Client: The target is the hemerythrin HHE cation binding domain-containing protein from Maricaulis.

Target sequence: MFQDVDAFDHDEQALFSALDTALQDGLASPTGRSAYHRAMAALDQLVEDREERLYSPLAADPLTRDYISRLDGQIHGVSGRIDILRTHIELGLMSASENHADLDASLLRLVRQLRARFRREAVLIPVYAGWLDRSANLTEAAL

Starting nanobody, numbered sequentially along the chain: DVQLQASGGGSVQAGGSLRLSCVASQNISYSSRQGWYRQVPGSQRERVALIRVINITHAGSVEGRFTISRDNAKNSIYLQMNNLKPEDSAVYYCRALWLLAYWGQGTQVTVSS

Modelled complex:
Amino acid sequence: MFQDVDAFDHDEQALFSALDTALQDGLASPTGRSAYHRAMAALDQLVEDREERLYSPLAADPLTRDYISRLDGQIHGVSGRIDILRTHIELGLMSASENHADLDASLLRLVRQLRARFRREAVLIPVYAGWLDRSANLTEAAL
Amino acid sequence: DVQLQASGGGSVQAGGSLRLSCVASQNISYSSRQGWYRQVPGSQRERVALIRVINITHAGSVEGRFTISRDNAKNSIYLQMNNLKPEDSAVYYCRALWLLAYWGQGTQVTVSS
């Protein structure tokens, strides 16, 4: 139960550690590019894992589903900006003629958007913990 | 809030082609993950093709035959299905992911031998 909450926080910290390495080393360098690609793979997995294990259960629960729906609506704009920035960076990394200063600027903006996204999602961790407690109590009562 | 409408299914002979379309009610440009899934009655829904930013992943059983694409101006994703086989018969669903996953209602694909 608490291990799932700790795993979500650990995965988020791993994502931003890789992003910080990519910013520090720059996308012109192999280590910067490698760190960027590690970060994007971690992001893709984290978003899928959170939808399955955190968000979908809360959206199915009558006590929390309106709250989840409003948060989802708030995320749509940020998600669009994130995807535009990822597209720009990744297409630029495939081009031999791309200006790496522009890609590094886009990476900084991407990191800012990702921090904004995960700050909005962080309020769900206590809500999830409450959901776990209610689910455990209902199961014991039925026995 | 976000509604997805899948279409383009139908009946076709083995070796034929179909193009599925999925139109969203809101801008889905570059949601975290978009894709196509399929389900045969009595089985779990299986992943067919995914698109994230510029990365494309296909299930091994459809690799080389199916192509996913996206048109952001039309809020649409597509699945081009070539060299169809009877085992491709299923209900095909489109999906877009932000915080929550949004699913289309599905479109039936039937491939006769």

Consultant: All structures and effects discussed here are computed predictions, plausible but untested by experiment.

Client: The first candidate changes binder Leu100 to Phe and Tyr102 to His, in CDR3. Leu100 rests against target Tyr55, Ala59, Ile68 and Asp72, while Tyr102 hydrogen-bonds to Asp72.

Consultant: The pair is predicted to weaken binding, and no reliable placement emerges. Phenylalanine may crowd the leucine's site, but either change could be responsible. The starting sequence remains the working design.

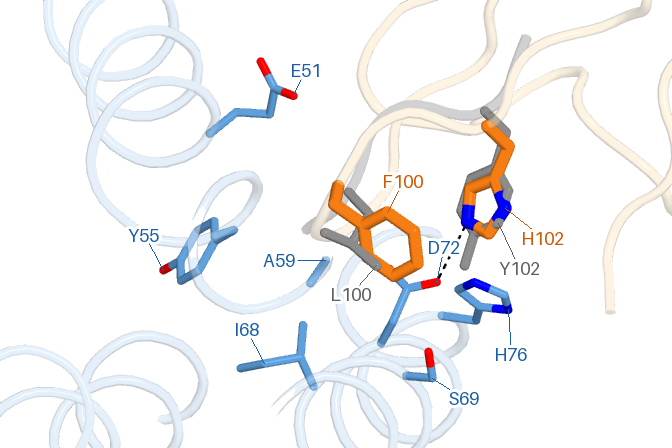
Leu100 to Phe and Tyr102 to His near target Tyr55, Ile68 and Asp72, with old side chains gray, new ones orange and target residues blue. Each close-up shows one of several predicted models, with close polar atoms joined by dashes; the text goes by what most predictions agree on, which may be fewer bonds.

Client: What about Ser32 to His, in CDR1? The serine only grazes target Val47, Asp83 and Arg117.

Consultant: This is predicted to strengthen binding, so we keep it. Histidine lies against target Leu43, Asp44 and Val47 and hydrogen-bonds to Asp44. Its ring probably fills space that serine leaves empty, while offering the acid a polar partner.

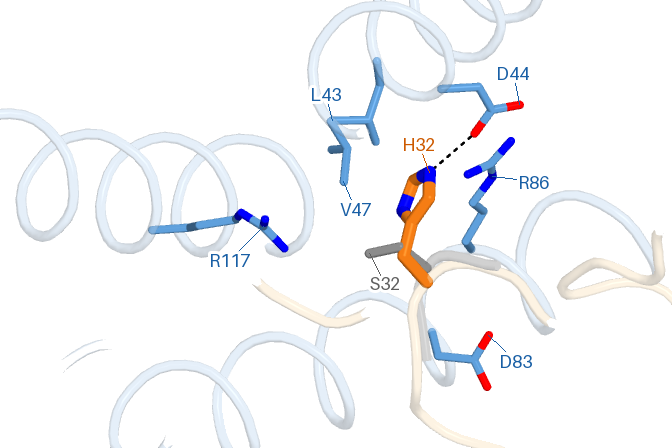
Ser32 to His beside target Leu43, Asp44 and Val47.

Client: And next door, Ser31 to His? That serine brushes target Asp83.

Consultant: Predicted binding is much weaker, with no dependable bound structure, so Ser31 stays. The loop may lack room for a ring here, though the contacts don't establish that.

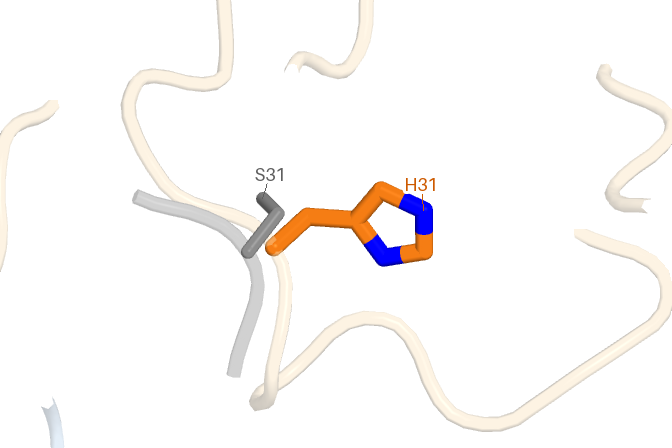
Ser31 to His, with no target residue near enough to draw.

Client: Suppose we change His32 to Phe and Leu100 to Asn. His32 hydrogen-bonds to target Asp44, and Leu100 contacts target Tyr55, Ala59 and Asp72.

Consultant: That is predicted to weaken binding greatly, leaving the docking uncertain, and we drop both. Phenylalanine cannot make histidine's hydrogen bond, and asparagine is a poor match for a largely nonpolar patch. Either could contribute.

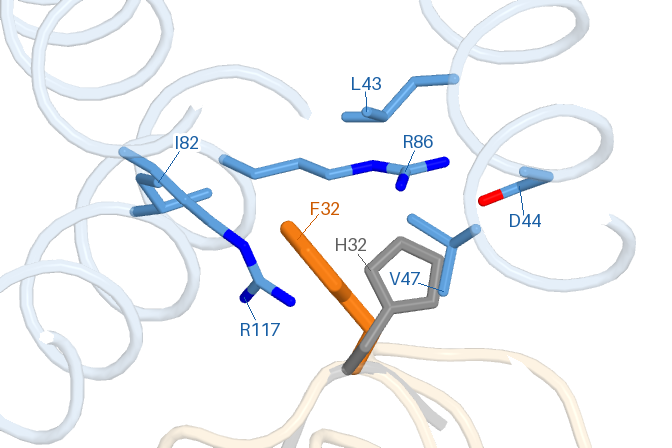
His32 to Phe near target Leu43, Asp44 and Val47.

Client: How about Arg95 to Leu with Tyr102 to His? Arg95 forms salt bridges with target Glu48 and Glu51, and Tyr102 bonds to target Asp72.

Consultant: Weaker binding is predicted, so neither is adopted. His102 retains the hydrogen bond, but Leu95 makes no lasting contact. Binder Arg52 picks up Glu48, while His32 and Arg33 lose bonds to target Asp44. That rearrangement may be the cost, though I can't assign it to one change.

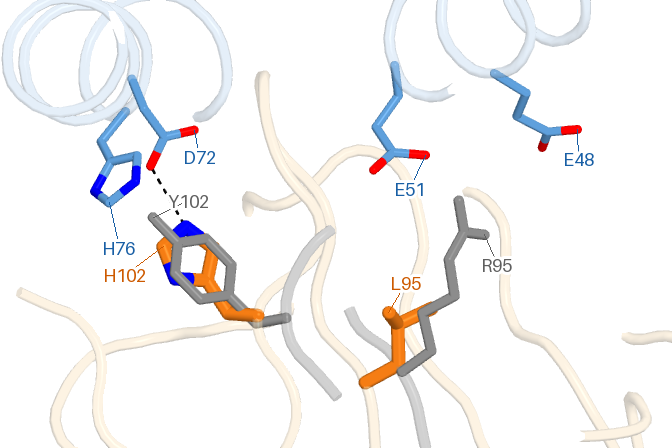
Arg95 to Leu and Tyr102 to His with target Glu48, Glu51 and Asp72.

Client: What does Ser29 to Val do? The serine lightly touches target Asp83.

Consultant: It leaves predicted binding essentially unchanged, and we retain serine. Valine finds no stable partner, which suggests a peripheral position. Binder Ile54 and Leu99 lose contact with target Glu90 and Ile75, respectively, at no apparent cost.

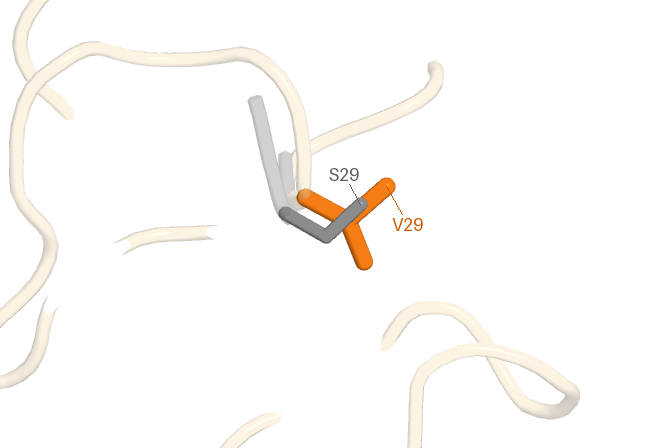
Ser29 to Val, with no target residue within drawing range.

Client: Next is Tyr30 to Asn. The tyrosine leans on target Gly80 and Ile84.

Consultant: The change is predicted to strengthen binding and joins the working design. Asn30 makes hydrogen bonds involving backbone atoms with target Ser79 and Gly80. A smaller residue probably lets the loop settle closer to the helix, where glycine leaves the backbone accessible.

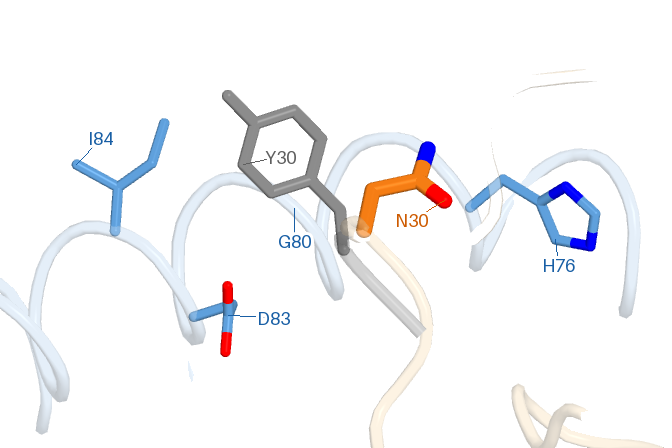
Tyr30 to Asn near target His76, Gly80 and Ile84.

Client: What if we change Asn30 to Tyr and Ile54 to Val? Asn30 has those hydrogen bonds, while Ile54, in CDR2, skims target Glu90.

Consultant: Together they are predicted to weaken binding, so we keep neither. Tyrosine sits against target Gly80 without the bonds, and valine just reaches target Leu91. The previous candidate makes position 30 the likelier cause.

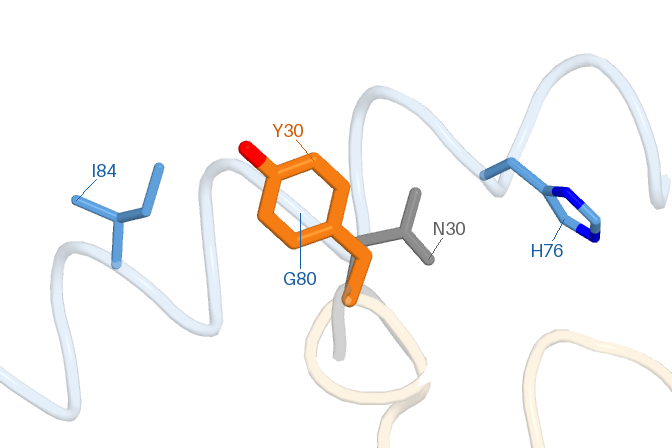
Asn30 to Tyr beside target His76, Gly80 and Ile84.

Client: Now Arg33 to Gln with Asn55 to Ser. Arg33 forms salt bridges with target Asp44 and Glu48, and Asn55 has no persistent contact.

Consultant: Predicted binding strengthens, and both carry forward. Gln33 only brushes Glu48, and Ser55 stays clear. However, binder Arg52 now rests on Asp44 and escapes the like charge of target Arg86, which binder Val53 now contacts. Less crowding of positive charges may outweigh the lost bridges, although neither change is isolated.

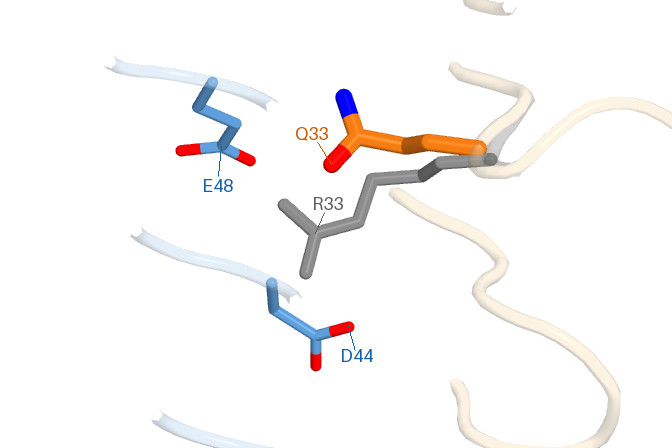
Arg33 to Gln with target Asp44 and Glu48.

Client: Consider Asn30 to Gln and Leu99 to Phe. Asn30 bonds to target Ser79, and Leu99 nestles among target Tyr55, Leu71, Asp72, Ile75 and Glu121.

Consultant: This candidate is predicted to weaken binding and is set aside. Gln30 touches target Gly80 but loses the Ser79 bond. Phe99 keeps leucine's partners and adds target Arg117, while binder Leu100 leaves target Ala59. Either larger side chain might disturb a close fit.

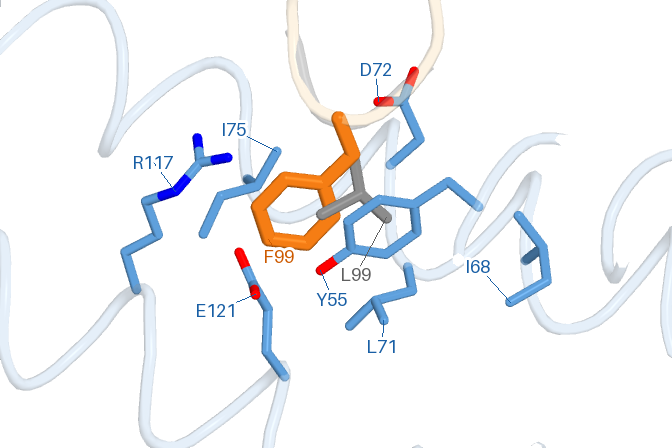
Leu99 to Phe among target Tyr55, Leu71, Ile75 and Arg117.

Client: What about Ser29 to Tyr with Leu100 to Asp? Ser29 grazes target Asp83, and Leu100 meets target Tyr55, Ala59, Ile68 and Asp72.

Consultant: A large loss of binding is predicted, with no trustworthy arrangement of the complex, so both are discarded. Aspartate would put negative charge on a nonpolar patch beside Asp72. That is a plausible cause, but the tyrosine could also matter.

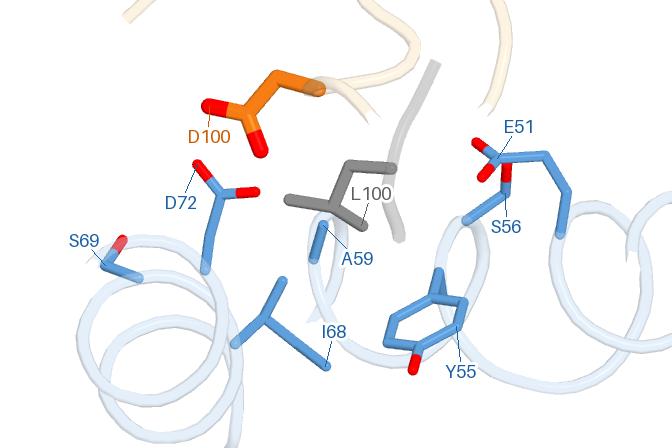
Leu100 to Asp near target Tyr55, Ala59, Ile68 and Asp72.

Client: And Leu97 to Gln alone? The leucine lies across target Val47, Glu48 and Glu51.

Consultant: It is predicted to weaken binding, so leucine stays. Glutamine still contacts Glu51 and hydrogen-bonds to the Val47 backbone. That bond apparently doesn't repay the lost nonpolar contact with valine and the carbon stem of Glu48.

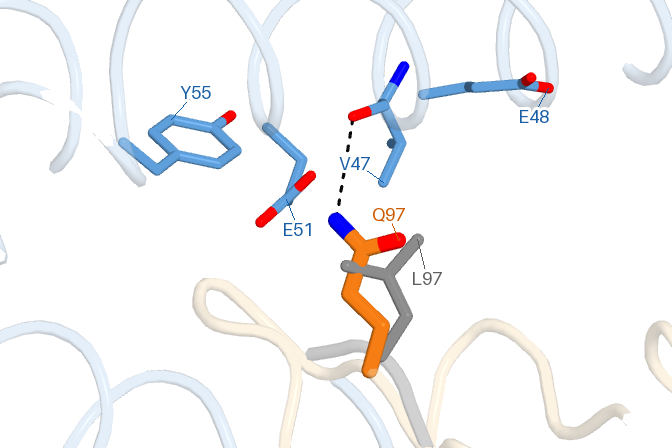
Leu97 to Gln against target Val47, Glu48 and Glu51.

Client: Take Ser31 to Ala with Val53 to Ala. Ser31 is in faint contact with target Ser79, and Val53 presses on target Arg86 and Thr87.

Consultant: These are predicted to strengthen binding, and both enter the working design. Ala31 still skims Ser79, Ala53 keeps Arg86, and binder Ile54 gains Thr87. Trimming position 53 may let its neighbor move in, but the credit belongs to the pair.

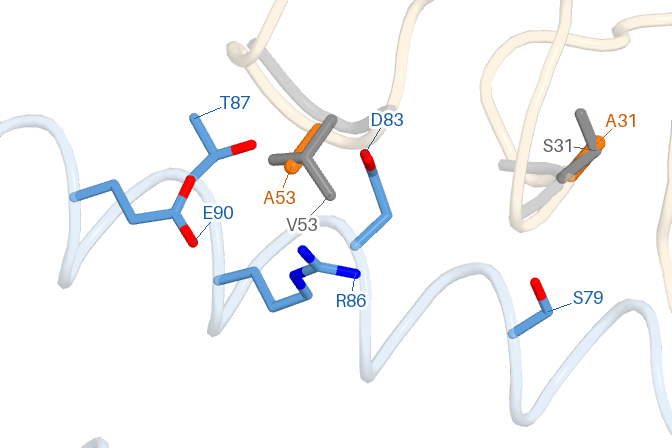
Ser31 to Ala and Val53 to Ala near target Ser79, Arg86 and Thr87.

Client: How do Ile54 to Val and Arg95 to Thr fare? Ile54 covers target Thr87, Glu90 and Leu91, and Arg95 pairs with target Glu48 and Glu51.

Consultant: Predicted binding is about the same, so the working design stands. Valine gives up Glu90, and threonine holds no contact. Binder Gln33 and Arg52 engage Glu48 instead, perhaps compensating. Arg95's bridges therefore look dispensable in this setting.

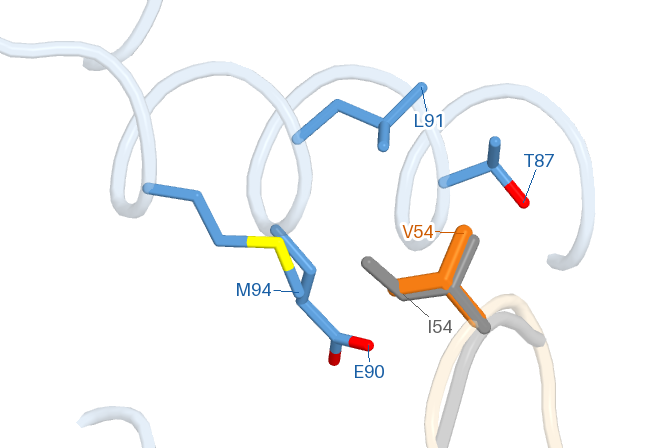
Ile54 to Val beside target Thr87, Glu90 and Leu91.

Client: What happens with Ala53 to Trp and Trp98 to Leu? Ala53 touches target Arg86, while Trp98 lies on target His76 and makes a backbone hydrogen bond with target Arg117.

Consultant: They are predicted to weaken binding sharply, and neither is kept. Trp53 contacts target Asp83 and Arg86 and bonds to Asp44, but Leu98 loses its hold. Binder Asn30 also loses its bond to target Ser79, and His32 no longer rests on Asp44. Added bulk may displace CDR1, or the missing Trp98 ring may loosen CDR3.

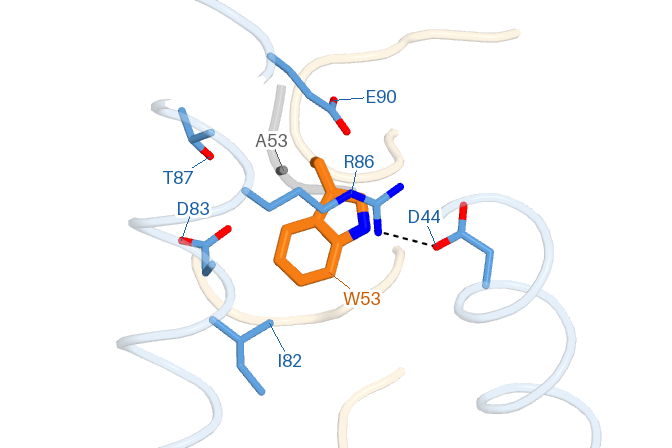
Ala53 to Trp near target Asp44, Asp83 and Arg86.

Client: Which design is best overall?

Consultant: The one carrying Tyr30 to Asn, Ser31 to Ala, Ser32 to His, Arg33 to Gln, Val53 to Ala and Asn55 to Ser. It is predicted to bind far more strongly than the start, with a confidently modelled interface.

Final sequence: DVQLQASGGGSVQAGGSLRLSCVASQNISNAHQQGWYRQVPGSQRERVALIRAISITHAGSVEGRFTISRDNAKNSIYLQMNNLKPEDSAVYYCRALWLLAYWGQGTQVTVSS

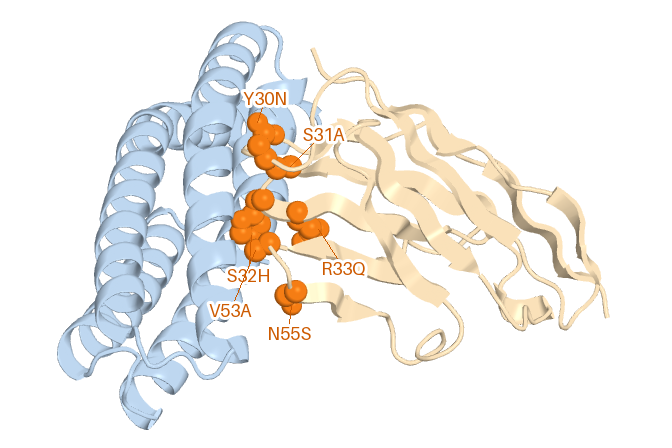
The final complex, with the target pale blue, the binder pale orange and side chains that differ from the start as orange spheres.

Client: So what does this target want from a binder?

Consultant: The predictions favor a largely nonpolar CDR3: Leu97 against target Val47, Trp98 on target His76, and Leu99 and Leu100 around target Tyr55 and Ile68. Target Asp72 takes hydrogen bonds from that loop's backbone and from binder Tyr102.

In CDR1, they favor compact Asn30 bonding to target Ser79, a small residue at 31, and His32 combining surface contact with a bond to target Asp44. In CDR2, small Ala53 accompanies Ile54 against target Thr87 and Leu91. Binder Arg52 and Arg95 pair with the target's acids, yet neutral Gln33 serves beside target Glu48, so more positive charge isn't automatically better.

They disfavor glutamine at binder position 97 and large side chains at 30 and 31. Replacing Leu100 or Trp98, or enlarging Ala53, also looks risky, though that evidence comes only from paired changes.